# Substitutions in an antibody Fv modelled against Vibrionaceae FliT

Target, the flagellar protein FliT from Vibrionaceae (possibly a single domain): MSLDDVEVQMKHYIDSLEEFREVLFKRQLQWFELVEQQLDLMTPDKRREIAPYISEFNEDLAQLNTLIPNISEPLNHRLVLLRRYLNDD

Starting antibody Fv: VH: QVQLRESGPGLVKPSQTLSLTCTVSGDPIIKSGIFWNWIRQRPGRGLEWIGYIELDEITLYNPSLRSRIAISLETAKNQLSLRLSSVSAADTAIYYCARQVMRREGDLVVQYFDFWGQGTLVTVSS VL: DIQMTQSPSSLSASVGDRVTITCRASHNVLNQLNWYQQKPGKAPKLLIYAASRLQSGVPSRFSGSGSRTDFTLTISSLQPEDFAAYYCQQLGVWPFTFGQGTRLEIK

Predicted starting complex, target first:
């Protein structure tokens, strides 16, 4: 395996993380639609009772979407450094 | 045509609670795929997202303000509100409400703020 | 929080000029990037969503491009009504954040 092959594999891992974020956005929209459908079947008092739990779950999902770029950004920085090393030779 | 209009006191004293109302006309406030947002524009700081509320009081807030914010709906009046507690001079800003759409477009999820209110200036001063 | 850096901070141009404003995100925001126009004393107006998609009713001289971290708003032939502030907004990472703005002025 050459250093060029390593660079390609590093890029593949980074790209996979970003593809997963696209999947998460599609799931988030499906989640919002499902919640809306179920809330329409409930009384206003029941809706008020469960809203805090849904809001907390949504915050947890939002934190997940934050973690992925916090991982992928350092990985991309390491890829940039490797590319500079390869081009300097 | 959807129109949004903010209202509330222009002057608030430090340590008090800032309370604003956004009145929505031309569209029901309860609508699928719609999120009602508050944004502020502080002098020299640009735009800052405060948070949103969707159907049935489900909320998401900016972590920087989360402990001081409450956003709520008054569906009978087609209104949303913002309460920001324990204000200081740093909370002086123009406050906007805005409608957010989140929807499918082909294989993508798209989201944007398509209608904004005119904004209302709130000054925090003794 | 994701930092959104716009360049330039201000720009002077003449009617008919081609104008380019850039927005760089500190982290990958996918294509979740919008452009807004704001005139003095007015609310922001949506121009472009999803990096490159033109909002209904916005003139075709406005276009957007880019992905991930580097984004561009282009006005192909500047008109008198285009002198305003322009803001990018990312919605790919919580919390939503805006660029500091670019002020476009008449030369």
């Amino acid at each position: 395996m050459s250093l060029d092959d390593v660079e390609v594999q590093m890029k593949h891992y980074i790209d996979s993380l970003e593809e997963f974020r696209e999947v998460l956005f599609k799931r988030q929209l499906q989640w919002f639609e499902l919640v809306e459908q179920q809330l329409d079947l409930m009384t206003p008092d029941k809706r008020r009772e469960i809203a805090p739990y849904i809001s907390e779950f949504n915050e947890d999902l939002a934190q997940l979407n934050t973690l992925i770029p916090n991982i992928s950004e350092p990985l991309n920085h390491r890829l940039v450094l490797l590319r500079r090393y390869l081009n300097d030779d | 045509q959807v129109q949004l209009r903010e209202s509330g006191p222009g002057l608030v004293k430090p340590s008090q609670t800032l309370s604003l109302t956004c009145t929505v006309s031309g569209d029901p406030i309860i609508k699928s795929g719609i999120f009602w947002n508050w944004i502020r524009q502080r002098p020299g700081r640009g735009l800052e997202w405060i948070g949103y509320i969707e159907l049935d009081e489900i909320t998401l807030y900016n972590p920087s303000l989360r402990s001081r914010i409450a956003i709520s709906l008054e569906t009978a009046k087609n209104q949303l509100s913002l309460r920001l507690s324990s204000v200081s001079a740093a909370d002086t800003a123009i406050y906007y409400c805005a409608r957010q759409v989140m929807r499918r477009e082909g294989d993508l999820v798209v989201q944007y703020f398509d209608f904004w209110g005119q904004g209302t200036l709130v000054t925090v001063s003794s | 929080d994701i930092q959104m850096t716009q360049s330039p901070s201000s720009l002077s141009a003449s009617v008919g000029d081609r104008v380019t404003i850039t927005c760089r995100a500190s982290h990958n925001v996918l294509n979740q990037l919008n452009w807004y126009q704001q005139k003095p004393g007015k609310a922001p107006k949506l121009l472009i969503y999803a990096a490159s998609r033109l909002q209904s009713g916005v003139p075709s001289r406005f276009s957007g491009s880019g992905s991930r971290t580097d984004f561009t708003l282009t006005i192909s032939s500047l008109q008198p009504e285009d002198f305003a502030a322009y803001y990018c907004q990312q919605l790919g990472v919580w919390p939503f954040t805006f660029g500091q703005g670019t002020r476009l002025e008449i030369k």

The site lay on a helical surface of FliT, where hydrophobic residues such as Phe25, Phe32 and Leu39 sat among acidic ones, including Glu18, Glu36, Asp40 and Glu59, and the basic Arg21 and Arg47. All structures and binding effects were computational estimates, plausible but never measured.

Each trial modified the current lead, initially the starting Fv. Residues were numbered sequentially along each chain, without an antibody numbering scheme.

## 1. Heavy-chain Y52F

Heavy-chain Y52F was predicted to be strongly unfavorable for binding. Tyr52, in CDR-H2, had only grazed target Phe32, yet without its hydroxyl the antibody could not be placed reliably on FliT. So slight a contact did not explain so large an effect. The starting Fv remained the current lead.

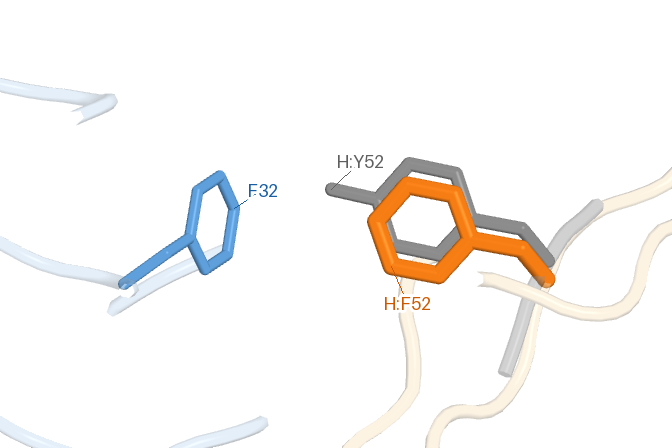
Heavy-chain Y52F beside target Phe32, with the old side chain in gray, the new one in orange and the target in blue. Throughout, dashed lines are the polar contacts of just the one model drawn; the text follows the consensus of the predictions, so the two can differ.

## 2. Heavy-chain Q111I

When introduced into this binder, heavy-chain Q111I had essentially no effect on predicted binding. Glutamine and isoleucine at this CDR-H3 position both lay at the margin of target Phe25, probably too peripheral for added hydrophobicity to matter. Light-chain His27 and Gln32 gained contacts with target Glu18 and Phe25, respectively, without evident benefit. The substitution was not retained.

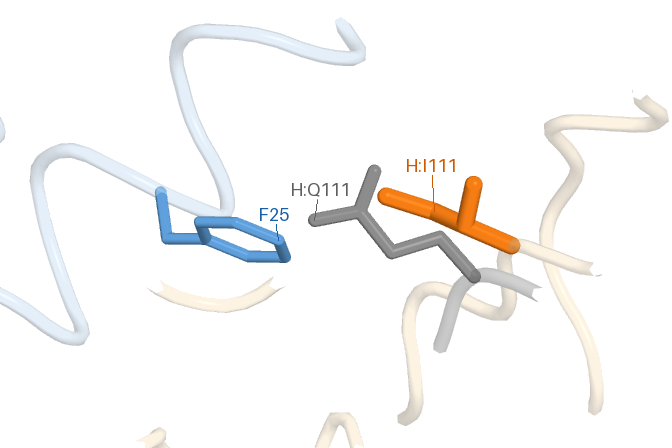
Heavy-chain Q111I beside target Phe25.

## 3. Heavy-chain K31D/D107G

The heavy-chain K31D/D107G mutant was predicted to be strongly affinity-reducing. Lys31 in CDR-H1 had skimmed target Glu36, and Asp107 in CDR-H3 had skimmed target Lys26; the mutant had no dependable binding geometry. Both substitutions removed a charge complementary to nearby FliT, and glycine may also have loosened the loop, but their effects could not be separated. The pair was discarded.

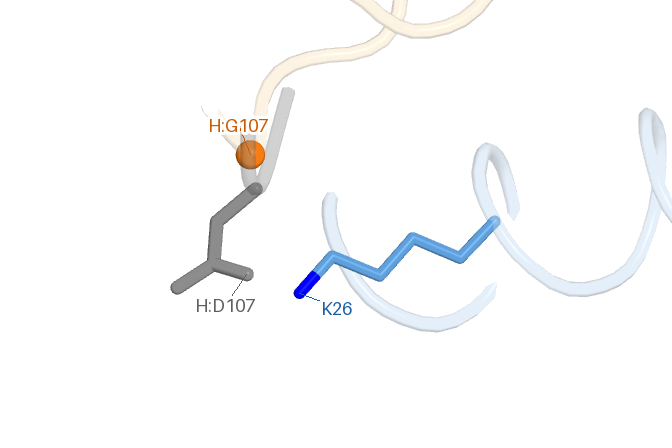
Heavy-chain D107G near target Lys26, overlaid on the earlier design's pose.

## 4. Heavy-chain D56F

Heavy-chain D56F was computed to be favorable for binding. Asp56 in CDR-H2 had rested against target Leu39 and formed a salt bridge with target Arg47, but its carboxylate also lay close to target Asp40. Phenylalanine gave up the salt bridge and packed against all three residues, as well as target Glu36.

Relief of charge repulsion and broader nonpolar packing plausibly outweighed the lost ion pair. Elsewhere, light-chain Gln32 met target Phe25, and light-chain Arg68 formed a salt bridge with target Glu18. This variant became the current lead.

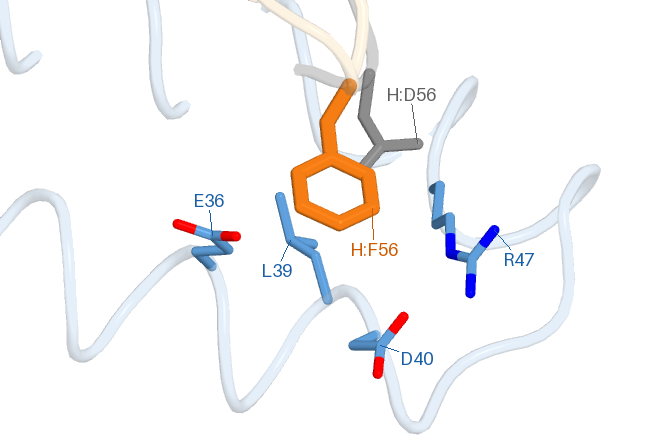
Heavy-chain D56F with target Glu36, Leu39, Asp40 and Arg47.

## 5. Heavy-chain I58V

In the new lead, heavy-chain I58V left modelled binding about the same. Ile58 in CDR-H2 had contacted target Ala51, Ile54 and Ser55, and the shorter valine kept the latter two. Heavy-chain Thr59 gained a hydrogen bond to target Ser55, while light-chain Gly92 lost its backbone hydrogen bonds to target Arg21 and Asn65. A smaller branched side chain apparently sufficed, but isoleucine was kept.

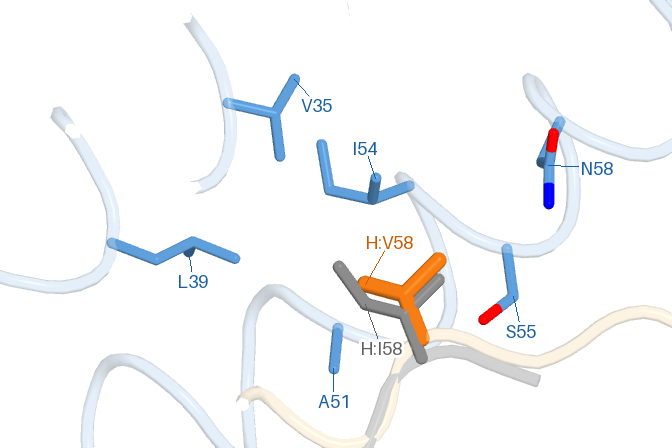
Heavy-chain I58V with target Val35, Leu39, Ala51, Ile54, Ser55 and Asn58.

## 6. Heavy-chain L60S

The heavy-chain L60S mutant was classed as affinity-neutral by prediction. Leu60 in CDR-H2 had packed against target Glu59, which serine scarcely reached. New backbone hydrogen bonds, from heavy-chain Tyr61 to target Glu59 and from heavy-chain Asp107 to target Lys26, may have offset the lost packing. The current lead was unchanged.

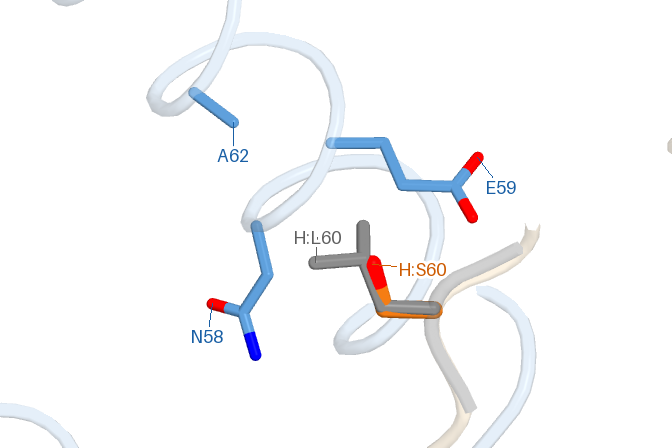
Heavy-chain L60S with target Asn58, Glu59 and Ala62.

## 7. Heavy-chain R104N

Heavy-chain R104N was predicted to be neutral for binding. Arg104 in CDR-H3 had lain against target Leu29 and formed a salt bridge with target Glu33; asparagine kept only a glancing contact with Leu29. The bridge may have contributed little overall, as often happens when water competes for the charges. Arginine was retained.

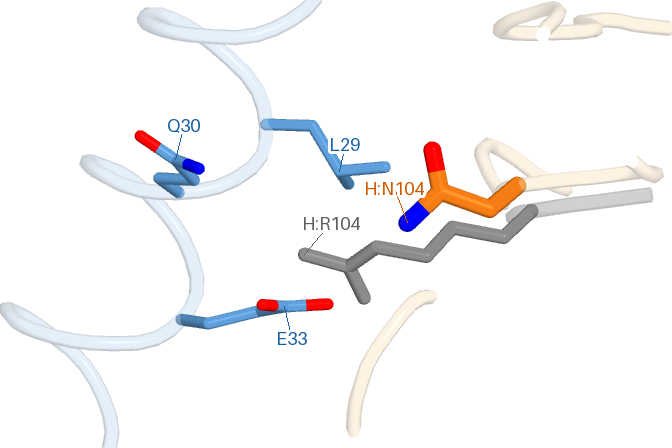
Heavy-chain R104N with target Leu29, Gln30 and Glu33.

## 8. Light-chain V29K

When introduced into the current lead, light-chain V29K severely impaired predicted binding. Val29 in CDR-L1 had hardly contacted target Arg21, whereas lysine made a backbone hydrogen bond to it and a salt bridge with target Glu18. However, light-chain Asn28 lost its backbone bond to target Arg21, light-chain Leu30 left target Glu18, and heavy-chain Val109 left target Lys26. Valine probably supported a loop shape worth more than the new ion pair, and it was kept.

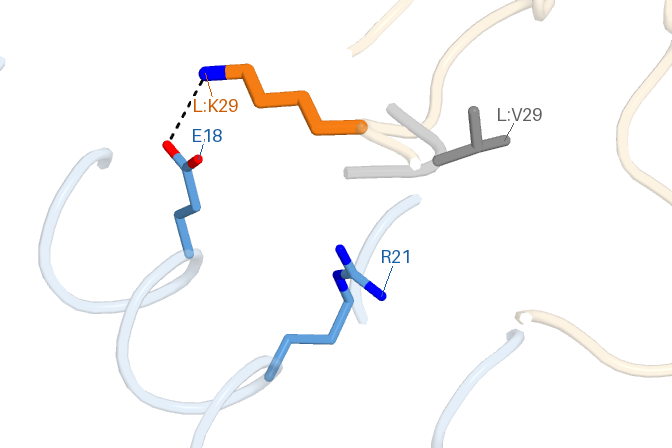
Light-chain V29K with target Glu18 and Arg21.

## 9. Light-chain G92K

The light-chain G92K mutant was computed to be strongly affinity-reducing. Gly92 in CDR-L3 had made backbone hydrogen bonds to target Arg21 and Asn65. Lysine lost both, packed against target Phe25 and brought a positive charge close to target Arg21. Heavy-chain contacts with target Lys26, Leu29 and Ser55 also shifted or disappeared.

Because the same backbone bonds had been lost harmlessly in trial 5, crowding and repulsion were the likelier causes. The substitution was rejected.

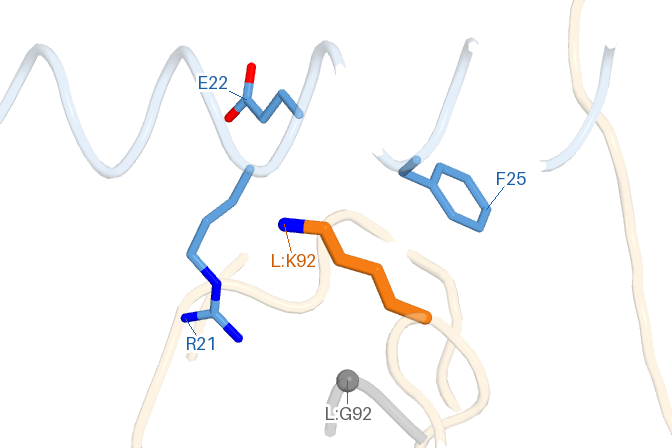
Light-chain G92K with target Arg21, Glu22 and Phe25.

## 10. Heavy-chain L60M/light-chain G92M

Heavy-chain L60M/light-chain G92M was modelled as unfavorable for binding. Heavy-chain Met60 extended leucine's contact with target Glu59 to Asn58 and Ala62. Light-chain Met92 exchanged glycine's backbone bonds for packing against target Arg21 and Phe25, while light-chain Leu30 lost contact with target Glu18 and Arg21. Crowding at light-chain position 92 would fit trial 9, although neither methionine was tested alone. Neither was carried forward.

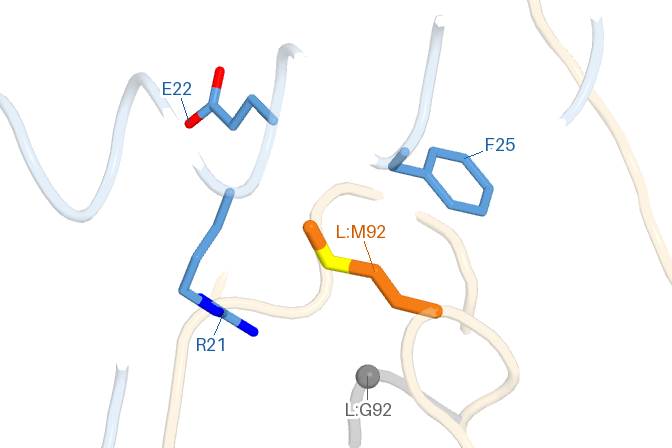
Light-chain G92M with target Arg21, Glu22 and Phe25.

## 11. Heavy-chain S32N

Introducing heavy-chain S32N had no appreciable effect on computed binding. Ser32 in CDR-H1 had hydrogen-bonded to target Glu36, whereas asparagine simply rested against it. Heavy-chain Glu54 also came close to that like-charged target residue. The serine's hydrogen bond appeared replaceable, but the current lead stood.

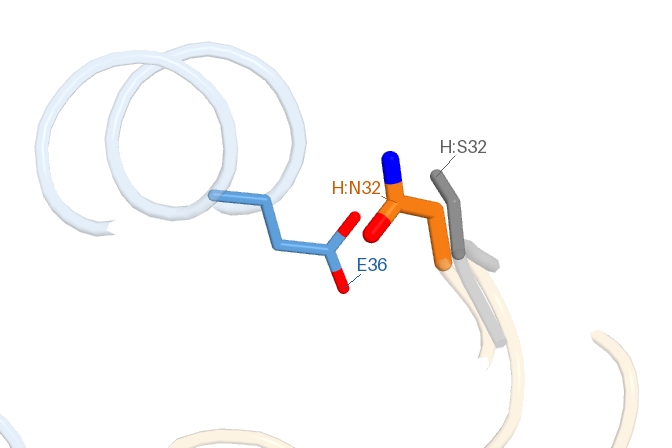
Heavy-chain S32N beside target Glu36.

## 12. Heavy-chain S32Y

For the heavy-chain S32Y mutant, the predicted classification was affinity-neutral. Tyrosine traded serine's hydrogen bond to target Glu36 for packing and reached farther to hydrogen-bond with target Asp40. Heavy-chain Gly33 gained a backbone bond to target Glu36, but heavy-chain Glu54 again approached that carboxylate, possibly offsetting the gains. Serine was retained.

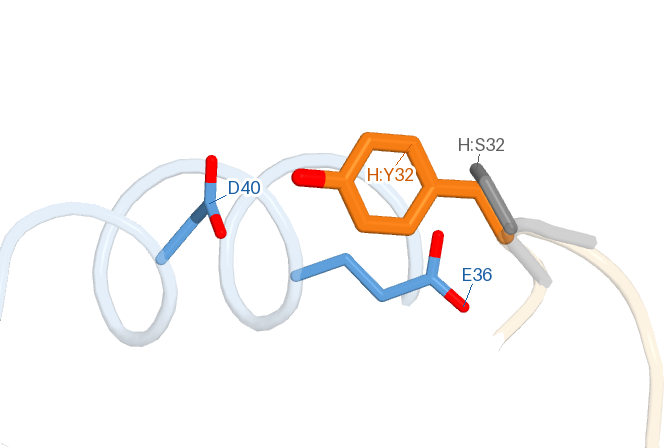
Heavy-chain S32Y with target Glu36 and Asp40.

## 13. Heavy-chain E54T/T59V

Heavy-chain E54T/T59V was predicted to be favorable for binding. In CDR-H2, Glu54 had made no persistent contact, whereas Thr54 hydrogen-bonded to target Glu36. Heavy-chain Val59 preserved threonine's backbone hydrogen bond to target Ser55 and added one to target Asn58.

Neighboring contacts rearranged. Heavy-chain Tyr52 gained a hydrogen bond to target Asn58, and heavy-chain Ser32 and Glu57 packed against target Glu33 and Arg48, respectively, while heavy-chain Ile58 and Met102 lost some packing. Removing a carboxylate near an acidic surface may have let the loop settle better, but neither substitution could be credited individually. The variant became the current lead.

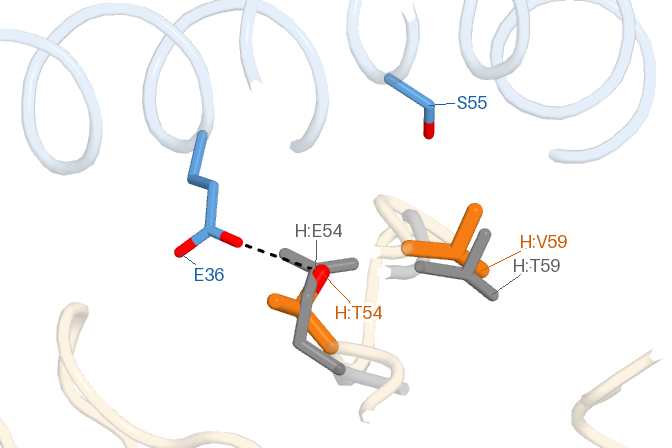
Heavy-chain E54T/T59V with target Glu36 and Ser55.

## 14. Heavy-chain L108I

Added to this lead, heavy-chain L108I made no clear difference to predicted binding. Neither leucine nor isoleucine at this CDR-H3 position engaged FliT consistently, so moving the side-chain branch presumably left the interface undisturbed. The substitution was not adopted.

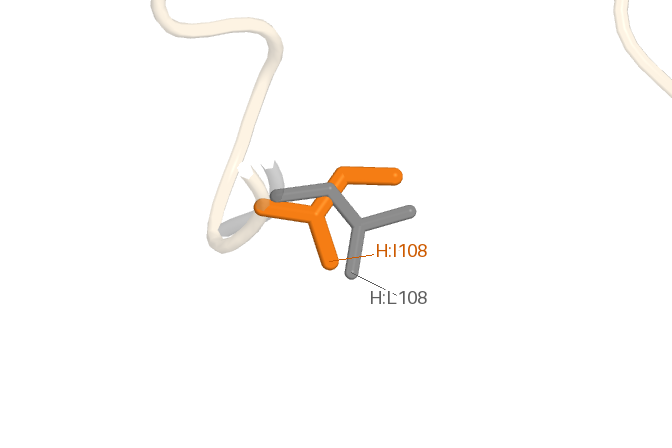
Heavy-chain L108I, with no target residue near enough to show.

## 15. Heavy-chain L108I/light-chain Q55H

The heavy-chain L108I/light-chain Q55H mutant was computed to be affinity-neutral. Both positions, in CDR-H3 and CDR-L2 respectively, lacked sustained contact with the target before and after substitution, consistent with the flat result. The current lead was kept.

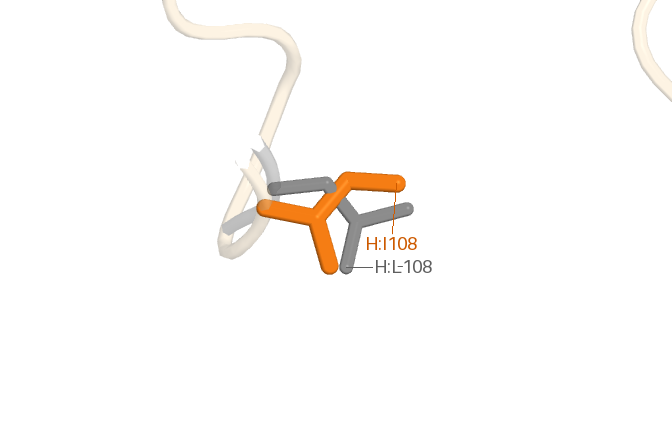
Heavy-chain L108I from the paired substitution, with no target residue in range.

## 16. Light-chain N31S

Light-chain N31S was modelled as neutral for binding. Neither asparagine nor serine at this CDR-L1 position held a stable contact with FliT. Nearby light-chain Asn28 gained a hydrogen bond to target Glu18 without apparent advantage, and the substitution was set aside.

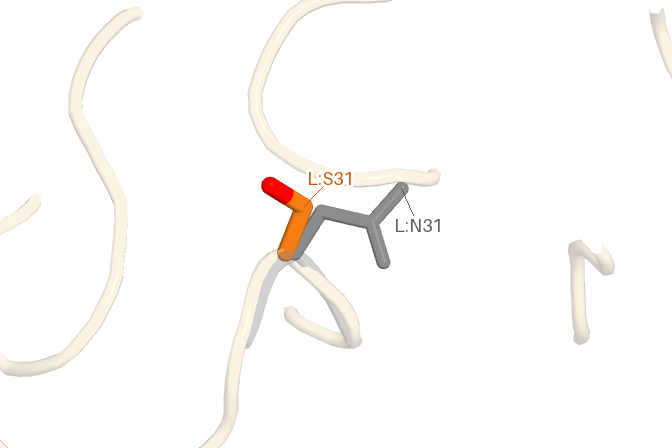
Light-chain N31S, with no target residue close enough to draw.

## 17. Heavy-chain L55P

When placed in the current lead, heavy-chain L55P left predicted binding essentially unchanged. Leu55 in CDR-H2 had no lasting target contact, and proline only brushed target Glu36. Heavy-chain Ile58 regained target Ala51 and Ser55 but left Glu36, and heavy-chain Met102 regained target Phe32. Heavy-chain Thr54 lost its hydrogen bond to target Glu36, suggesting that this bond was dispensable or could be compensated. Leucine was retained.

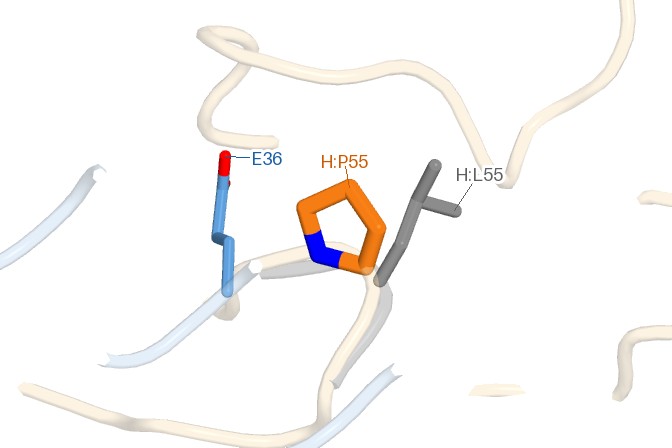
Heavy-chain L55P beside target Glu36.

## 18. Light-chain Q55H

The light-chain Q55H mutant was predicted to be affinity-neutral. As in trial 15, neither side chain at this CDR-L2 position engaged the target steadily. Heavy-chain Glu57 lost its packing against target Arg48 at no evident cost. The substitution was not carried forward.

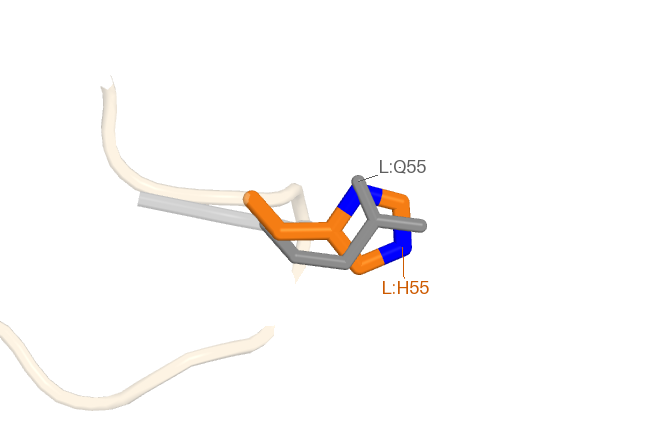
Light-chain Q55H, with no target residue near enough to appear.

## Final design and the features favored by FliT

The best design carried heavy-chain E54T/D56F/T59V and the original light chain. It was predicted to bind far better than the starting Fv, through a confidently modelled interface.

Final sequence: VH: QVQLRESGPGLVKPSQTLSLTCTVSGDPIIKSGIFWNWIRQRPGRGLEWIGYITLFEIVLYNPSLRSRIAISLETAKNQLSLRLSSVSAADTAIYYCARQVMRREGDLVVQYFDFWGQGTLVTVSS VL: DIQMTQSPSSLSASVGDRVTITCRASHNVLNQLNWYQQKPGKAPKLLIYAASRLQSGVPSRFSGSGSRTDFTLTISSLQPEDFAAYYCQQLGVWPFTFGQGTRLEIK

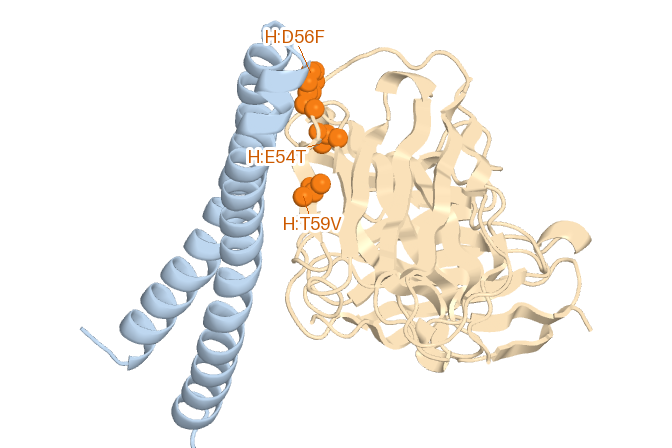
The final complex, with FliT in pale blue, the Fv in pale orange and the heavy-chain E54T/D56F/T59V side chains as orange spheres.

The predictions favored uncharged CDR-H2 side chains facing target Glu36, Leu39 and Asp40. An aromatic ring at heavy-chain position 56 was the only gain traced to a single substitution, while heavy-chain Thr54 and Val59 were supported as a pair. In the same loop, position 52 favored tyrosine over phenylalanine, and position 58 accepted either isoleucine or valine.

Across the rest of the modelled interface, heavy-chain Phe35 covered target Phe32, heavy-chain Val109 and light-chain Leu30 met target Phe25, and light-chain Val93 and Trp94 lay along the target helix from Glu59 to Pro69. Heavy-chain Glu57 and Arg66 and light-chain Arg68 supplied salt bridges. None of these positions was varied. Heavy-chain positions 32, 55, 60, 104, 108 and 111 and light-chain positions 31 and 55 tolerated the single substitutions tried, without benefit.

The predictions favored keeping light-chain Val29 hydrophobic and light-chain Gly92 small. They argued against lysine at either position, against the heavy-chain K31D/D107G pair, and probably against bulk beside target Arg21 or carboxylates facing target Glu36 and Asp40.